# Substitutions in a minibinder against a DUF7079 domain-containing protein

The target was a DUF7079 domain-containing protein from Alphaproteobacteria.

Target sequence: MDAAEIARQMPVWLAMGELFLDTELDAADHGRIRRVLAESGYDEAVLHEILRREVTPGFGPNLFAVAGAWGCRNEEDARRLLRPVIAGTGFGWMGWLVWRLLRREVEADWRRINPFGVAAS

Starting binder sequence: SPIFMIKTLILADKIAEALGVTDSQLRKRLIRQAAFLLFGGITKENIKEFIEFLKKYKEESREKKARAQ

Computed backbone of the complex, before any changes:
Amino acid sequence: MDAAEIARQMPVWLAMGELFLDTELDAADHGRIRRVLAESGYDEAVLHEILRREVTPGFGPNLFAVAGAWGCRNEEDARRLLRPVIAGTGFGWMGWLVWRLLRREVEADWRRINPFGVAAS
Amino acid sequence: SPIFMIKTLILADKIAEALGVTDSQLRKRLIRQAAFLLFGGITKENIKEFIEFLKKYKEESREKKARAQ
Repeated sequence: MDAAEIARQMPVWLAMGELFLDTELDAADHGRIRRVLAESGYDEAVLHEILRREVTPGFGPNLFAVAGAWGCRNEEDARRLLRPVIAGTGFGWMGWLVWRLLRREVEADWRRINPFGVAAS
Repeated sequence: SPIFMIKTLILADKIAEALGVTDSQLRKRLIRQAAFLLFGGITKENIKEFIEFLKKYKEESREKKARAQ
């Protein structure tokens, strides 16, 4: 990915990354994330794929971390955690495993933050 | 460590089943707590912290239901 692509996706990565912190998000938090996604310019399918294929494999292991503050959520941390996306190498089988392990929880989060969905959906 | 993640999720699922937890956000918190317990081992301190987490979770759940009514 080039610098312009990274800059375009960074707000989406940081917003979705909040789902993998050790703090519980309330409806106001989900609403704020939803607005960031709505303003991103990406369509629903692209946003869903970013969550499933990029954010979940990169940030998902944080849910299993037992030390530290899960590496402070800022651009530097997002670049580090999503280096396989930026480099174009992907996460490999480990990324698939992380997705499979967290699929149920992540899809529930998606329903809460999806800017193209109805609040009752 | 894929084995650690799998063991953690199994433990978290067993705890969720025993407590009747169905909320996805609370399940994510249980994963974190299960990871702490599995990594740190079964100690008096770790068990006390885990019990305190469960008490806080039950209190938050009851308060959330009360506000919804």

All structures and binding effects described here were computed, and none was measured.

## 1. Phe4Tyr + Arg29Glu + Phe36Met

The first variant altered binder Phe4 in helix 1 and Arg29 and Phe36 in helix 2. Their contacts were unknown because the parent, here the starting design, could not be placed reliably on the target. The variant's predicted affinity fell below the parent's. Its placement was also uncertain, leaving no structural explanation, and it was discarded.

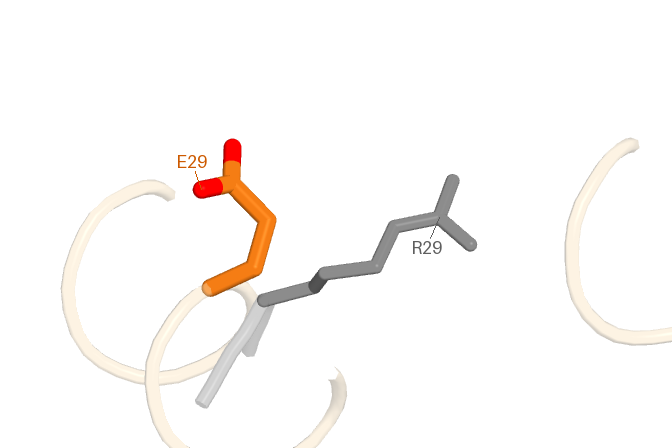
Arg29Glu, with the parent overlaid on the variant's pose: old side chains are gray, new ones orange and target residues blue, though none is near enough to appear here. These views use one predicted model apiece and draw its polar contacts as dashes; the text follows the consensus of the predictions, so the two can differ.

## 2. Leu9Lys + Gln25Asn + Arg32Glu

Binder Leu9 in helix 1 and Gln25 and Arg32 in helix 2 likewise had no assignable partners. Replacing all three was predicted to leave the binder holding the target less tightly. No dependable binding mode emerged to explain the decline, and the parent was retained.

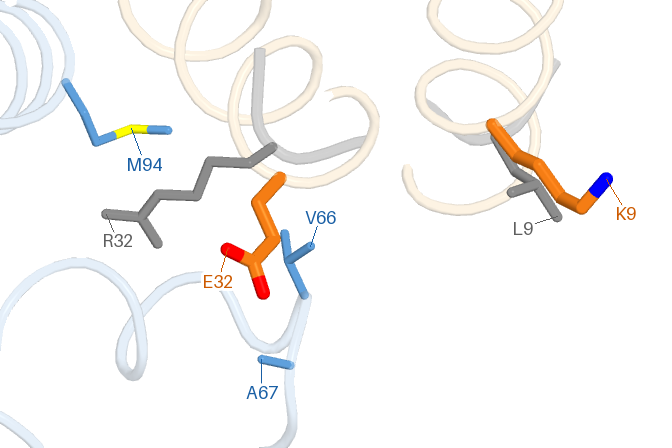
Arg32Glu and Leu9Lys with target Val66, Ala67 and Met94, the parent overlaid on the variant's pose.

## 3. Leu9Lys

Binder Leu9, still without defined contacts, was next replaced alone. Placed in the parent, Leu9Lys produced a large favorable shift in computed binding, and this variant became the new parent.

The complex was now well defined. Lys9 formed a salt bridge with target Glu105, lay against target Leu101 and hydrogen-bonded to that residue's backbone. Lysine probably suited the site because its hydrocarbon stem can pack while its charged tip makes polar bonds unavailable to leucine. In variant 2, one or both accompanying substitutions had apparently overridden this benefit.

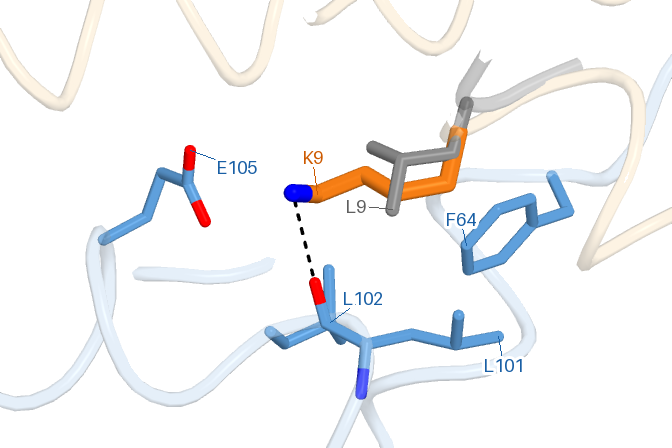
Leu9Lys with target Phe64, Leu101, Leu102 and Glu105.

## 4. Phe36Lys

Binder Phe36, in helix 2, rested against target Val66. The Phe36Lys variant's predicted affinity stayed about level with the parent's, and it was not adopted. The lysine only grazed Val66, suggesting that the aromatic ring's contact had contributed little.

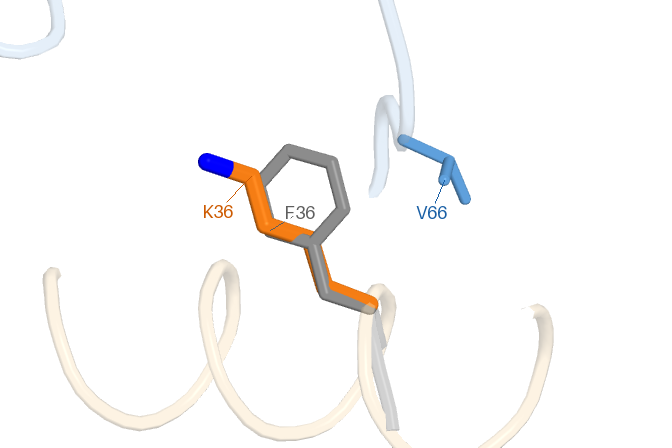
Phe36Lys with target Val66.

## 5. Lys28Ile + Ile31Leu + Ala35Leu

In helix 2, binder Lys28 formed a salt bridge with target Asp109, hydrogen-bonded to the Leu19 backbone and touched Leu63 and Glu105. Binder Ile31 met target Leu63 and Phe64, and binder Ala35 also met Phe64. Together, the substitutions were predicted to leave binding far weaker, and they were rejected.

The variant had no reliable placement. Isoleucine cannot make lysine's polar bonds, and the leucines may have fitted poorly against target Phe64, but these effects were not separated.

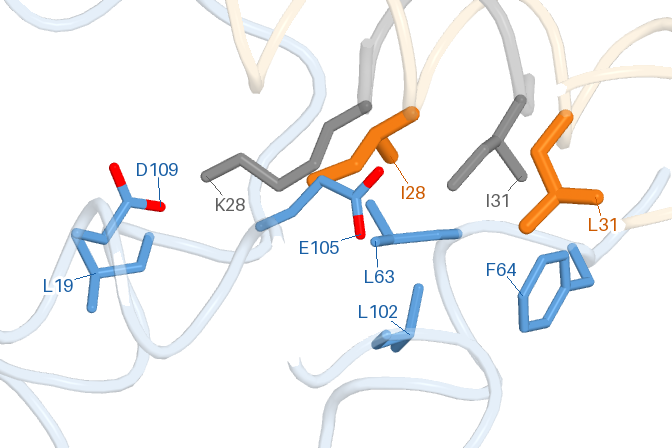
Lys28Ile and Ile31Leu with target Leu19, Leu63, Phe64, Leu102, Glu105 and Asp109.

## 6. Ile6Gly + Arg32Lys + Phe36Arg

Binder Ile6, in helix 1, lay against target Leu97 and Leu101. Binder Arg32 paired with target Asp22 and touched Trp70, while binder Phe36 met target Val66. Introduced into the parent, the substitutions shifted modelled binding sharply for the worse and were dropped.

New contacts could not be assigned. Glycine removes a hydrophobic side chain and tends to destabilize helices, and lysine has less reach than arginine, so several causes were plausible.

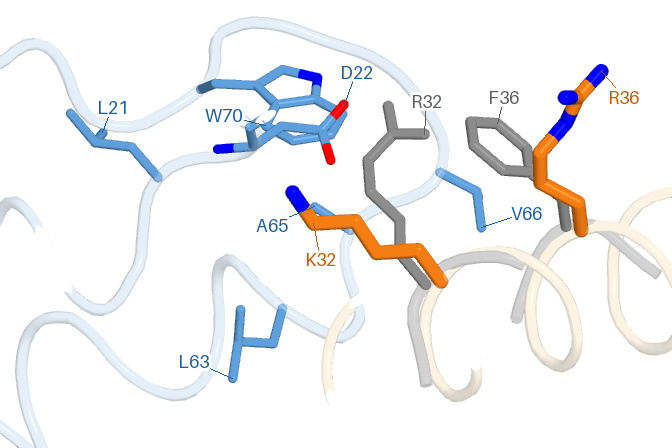
Arg32Lys and Phe36Arg overlaid on the parent's pose, with target Leu21, Asp22, Leu63, Ala65, Val66 and Trp70.

## 7. Ile10Lys + Lys28Phe + Ile51Leu

Binder Ile10 in helix 1 and Ile51 in helix 3 made no consistent target contact, whereas Lys28 linked target Leu19 and Asp109. The variant's predicted affinity sank far below that of the parent, which was kept. Its orientation was unresolved. Loss of the Lys28 polar bonds was a likely contributor, although the other substitutions could have disturbed the binder's fold.

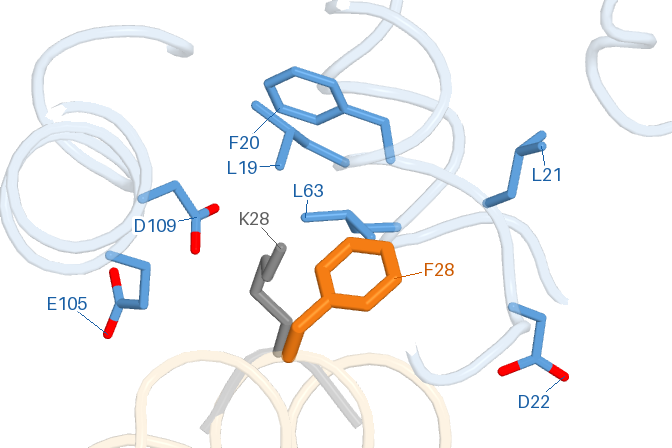
Lys28Phe overlaid on the parent's pose, with target residues including Leu19, Leu63, Glu105 and Asp109.

## 8. Ser24Asn + Ile31Met + Phe39Ile

Binder Ser24, at the start of helix 2, hydrogen-bonded to target Asp109 and Arg112 and touched Glu105. Further along, binder Ile31 met target Leu63 and Phe64, and binder Phe39 met target Val66. The substitutions were expected to leave the binder much less tightly bound and were not kept.

No credible complex was obtained. Asparagine may have been too large for the serine's site, but both hydrophobic positions had also changed shape.

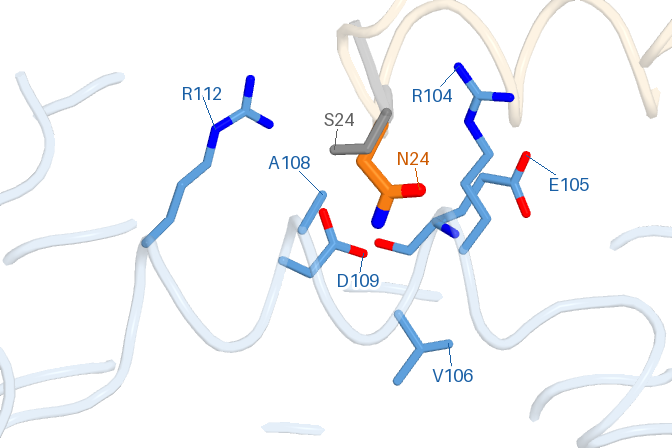
Ser24Asn overlaid on the parent's pose, with target residues including Glu105, Asp109 and Arg112.

## 9. Phe39Gly

Binder Phe39 leaned on target Val66 near the end of helix 2. In this parent, Phe39Gly caused a large unfavorable shift in predicted binding, and the variant was set aside. Glycine scarcely reached Val66, and binder Ile6 lost its contact with target Leu101. Removing the ring in this sequence context may therefore have altered how the whole binder sat.

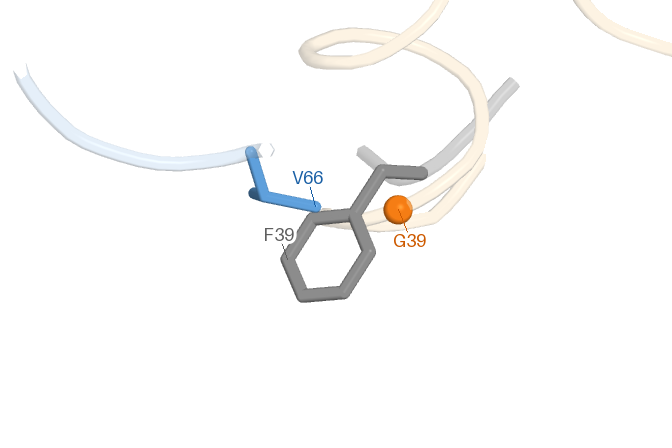
Phe39Gly with target Val66.

## 10. Arg27Tyr + Lys28Met + Phe36Met

Binder Arg27, in helix 2, formed a salt bridge with target Glu105 while lying against the similarly charged target Arg104. Binder Lys28 bonded to target Leu19 and Asp109, and binder Phe36 touched target Val66. The variant's computed affinity dropped far below the parent's, and it was discarded. Its binding mode was uncertain, but removing both positive charges facing the target's acidic residues offered a plausible explanation.

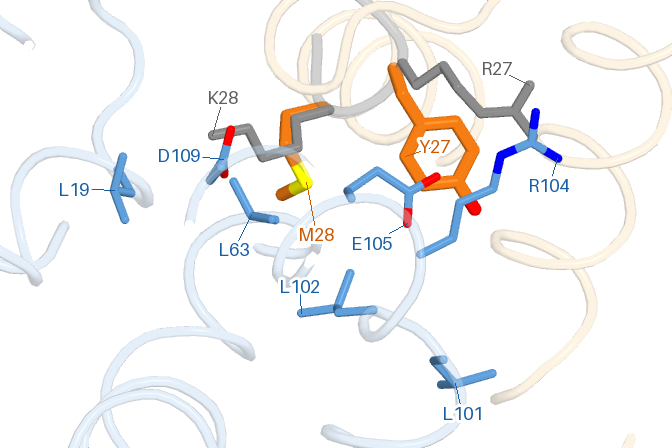
Lys28Met and Arg27Tyr overlaid on the parent's pose, with target residues including Leu19, Arg104, Glu105 and Asp109.

## 11. Phe36Lys + Phe39Gly + Gly40Lys

Binder Phe36 and Phe39 both contacted target Val66, while Gly40, also in helix 2, had no regular partner. The combination was predicted to leave the binder holding the target more tightly, and it became the new parent.

All three new residues only brushed Val66, with Lys36 also skimming target Ala65. Elsewhere, binder Phe4 now packed against Val66, and binder Arg32 gained contact with target Leu63 and a hydrogen bond to the target's Phe20 backbone. The benefit may have come from this reseating. Since Phe36Lys alone had been neutral, Phe39Gly alone strongly unfavorable and Gly40Lys not isolated, no single substitution could be credited.

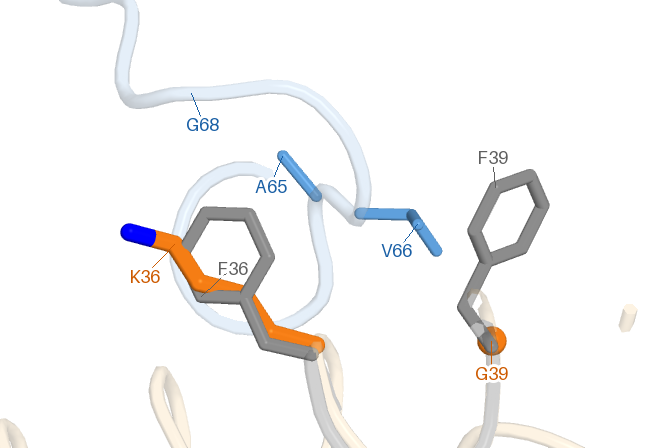
Phe36Lys and Phe39Gly with target Ala65, Val66 and Gly68.

## 12. Lys40Leu

Binder Lys40 made only glancing contact with target Val66. Placed in the parent, Lys40Leu left modelled binding about where it was, so lysine remained. Leucine did pack against Val66, which suggested that neither added hydrophobic contact nor positive charge mattered much at this position.

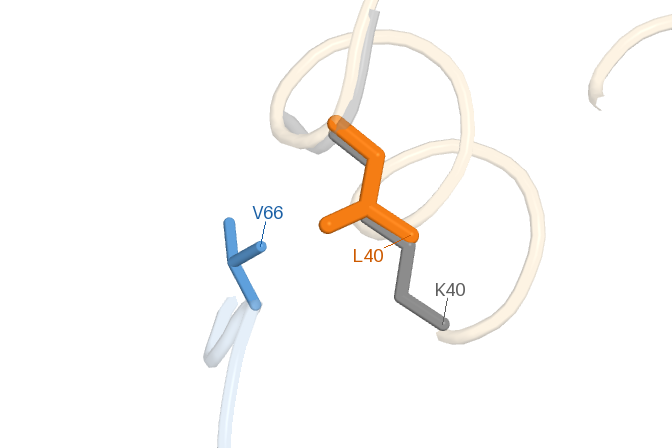
Lys40Leu with target Val66.

## 13. Phe4Lys + Lys36Gln + Gly39Ala

Binder Phe4 sat against target Val66, which binder Lys36 and Gly39 only grazed; Lys36 also brushed target Ala65. The variant's predicted affinity fell below the parent's, and it was rejected. None of the new residues maintained contact with the target. Losing the Phe4 ring, the firmest of these contacts, was a likely cause, though it was not tested separately.

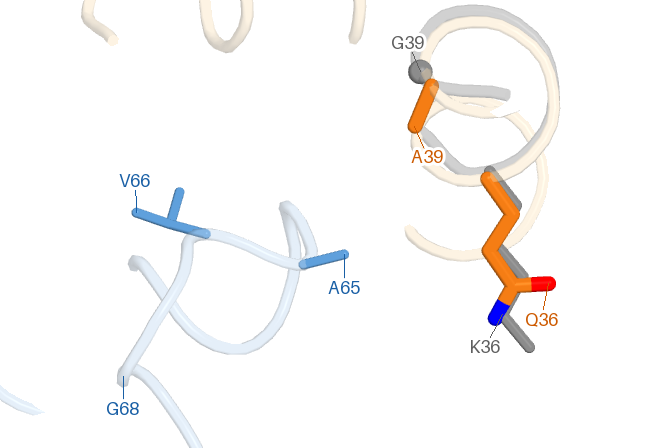
Lys36Gln and Gly39Ala with target Ala65, Val66 and Gly68.

## 14. Asp13Lys

Binder Asp13, in helix 1, lay close to another negative charge, target Glu105. Asp13Lys was predicted to leave the binder far less tightly bound, and aspartate was kept.

The variant could not be positioned reliably, and the parent's contacts did not explain the result, since reversing the charge might have relieved a repulsion. Aspartate may instead have helped balance nearby positive residues, such as binder Lys9 and target Arg104.

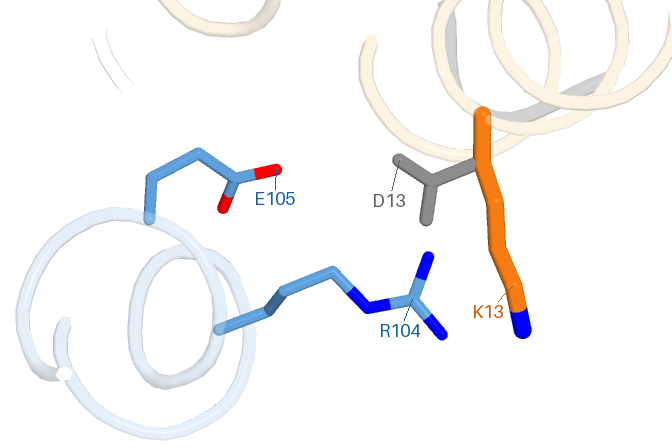
Asp13Lys overlaid on the parent's pose, with target Arg104 and Glu105.

## 15. Lys9Arg + Arg27Lys + Lys28Phe

Binder Lys9 and Arg27 both paired with target Glu105, and binder Lys28 with target Asp109. Together, the substitutions shifted computed binding strongly in the unfavorable direction, and the parent stood. The new interface was undefined. Only position 28 lost its charge, making it the leading suspect, although exchanging lysine and arginine also alters reach and hydrogen-bond geometry.

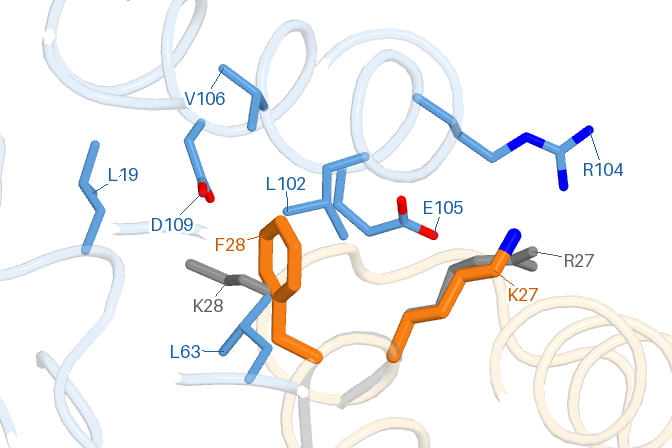
Lys28Phe and Arg27Lys overlaid on the parent's pose, with target residues including Leu19, Arg104, Glu105 and Asp109.

## 16. Lys28Ser

This variant changed only binder Lys28, which reached past target Leu63 and Glu105 to Asp109 and the Leu19 backbone. Its predicted affinity sank far below the parent's, and lysine was retained.

No trustworthy placement remained. Serine is polar but short and uncharged, so the site probably required lysine's length and charge. This agreed with the losses in variants carrying isoleucine, phenylalanine or methionine there.

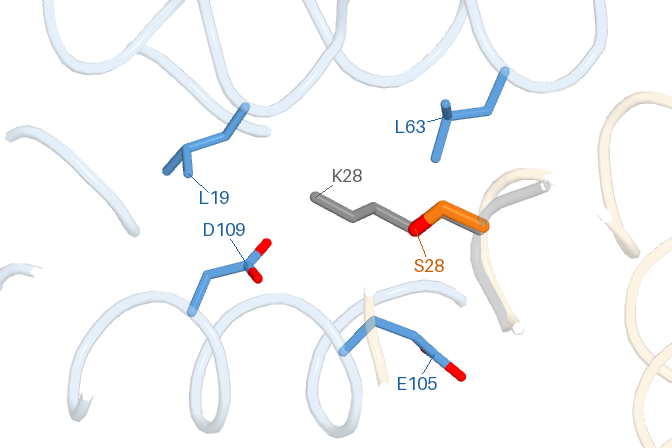
Lys28Ser overlaid on the parent's pose, with target Leu19, Leu63, Glu105 and Asp109.

## 17. Gln25Leu

Binder Gln25 touched target Leu25 and hydrogen-bonded to its backbone. Gln25Leu was expected to leave the binder holding the target less tightly and was not adopted.

The new leucine lay against target His30 and Arg112 instead. Salt bridges from binder Arg27 to target Glu105 and from binder Lys64 to target Glu24 also disappeared. The glutamine's hydrogen bond may have helped align the binder for these pairings.

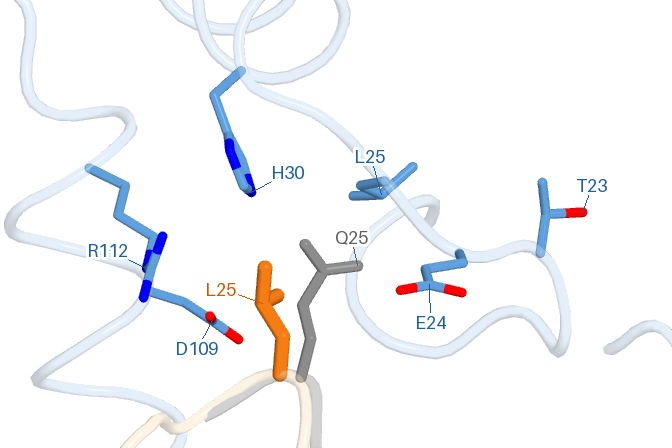
Gln25Leu with target Thr23, Glu24, Leu25, His30, Asp109 and Arg112.

## 18. Arg27Glu

Binder Arg27 lay against both target Arg104 and its salt-bridge partner, target Glu105. Placed in the parent, Arg27Glu caused a large unfavorable shift in predicted binding and was rejected. Its contacts could not be resolved. Turning attraction to Glu105 into repulsion probably outweighed any gain from pairing with Arg104.

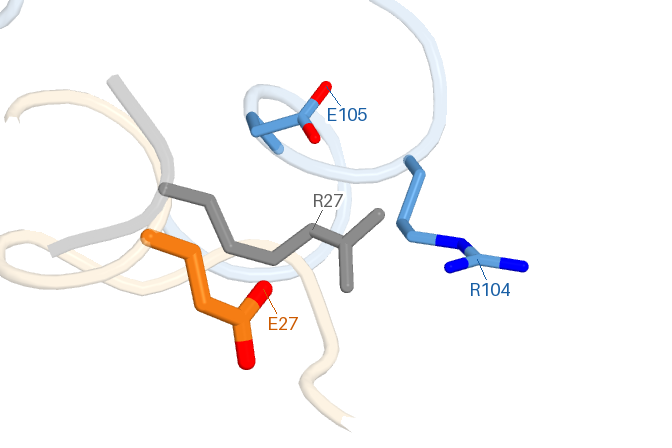
Arg27Glu overlaid on the parent's pose, with target Arg104 and Glu105.

## Final design and target preferences

The best design was variant 11, carrying Leu9Lys + Phe36Lys + Phe39Gly + Gly40Lys relative to the start. Its predicted binding was far better than the starting design's, and its interface was modelled with confidence.

Final binder sequence: SPIFMIKTKILADKIAEALGVTDSQLRKRLIRQAAKLLGKGITKENIKEFIEFLKKYKEESREKKARAQ

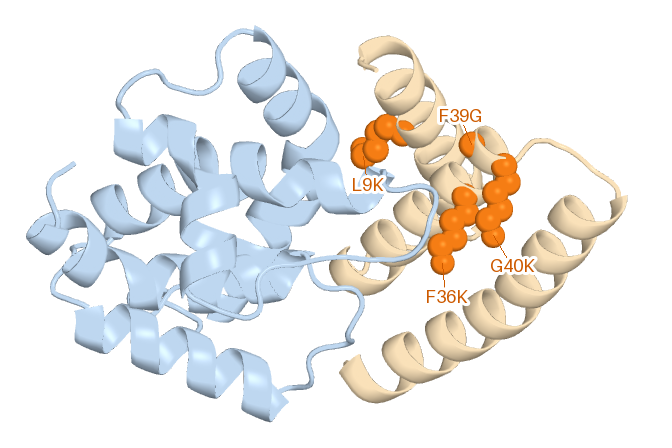
The final complex, with the target pale blue, the binder pale orange and side chains differing from the start shown as orange spheres.

The predictions favored long, positive side chains facing target Glu105 and Asp109, supplied by binder Lys9, Arg27 and Lys28. Single substitutions supported each, and both lysines also bonded to the target backbone. Binder Gln25 was preferred over leucine, and Asp13 over lysine despite its acidic neighbor. Binder Ser24, bonded to target Asp109 and Arg112, and binder Arg32, paired with target Asp22, extended this polar network but were varied only in combinations.

Hydrophobic side chains carried much of the remaining modelled interface. Binder Met5, Ile31 and Ala35 gathered around target Phe64, binder Ile6 covered target Leu97 and Leu101, and binder Phe4 met target Val66, although their individual contributions were not isolated. Binder position 36 accepted phenylalanine or lysine, and position 40 lysine or leucine. Glycine at 39 was favored only alongside substitutions at 36 and 40.

Overall, the predictions favored preserving this hydrophobic packing and argued against removing the charge at binder position 28, reversing it at 13 or 27, or trading the polar bonds at 9 and 25 for leucine.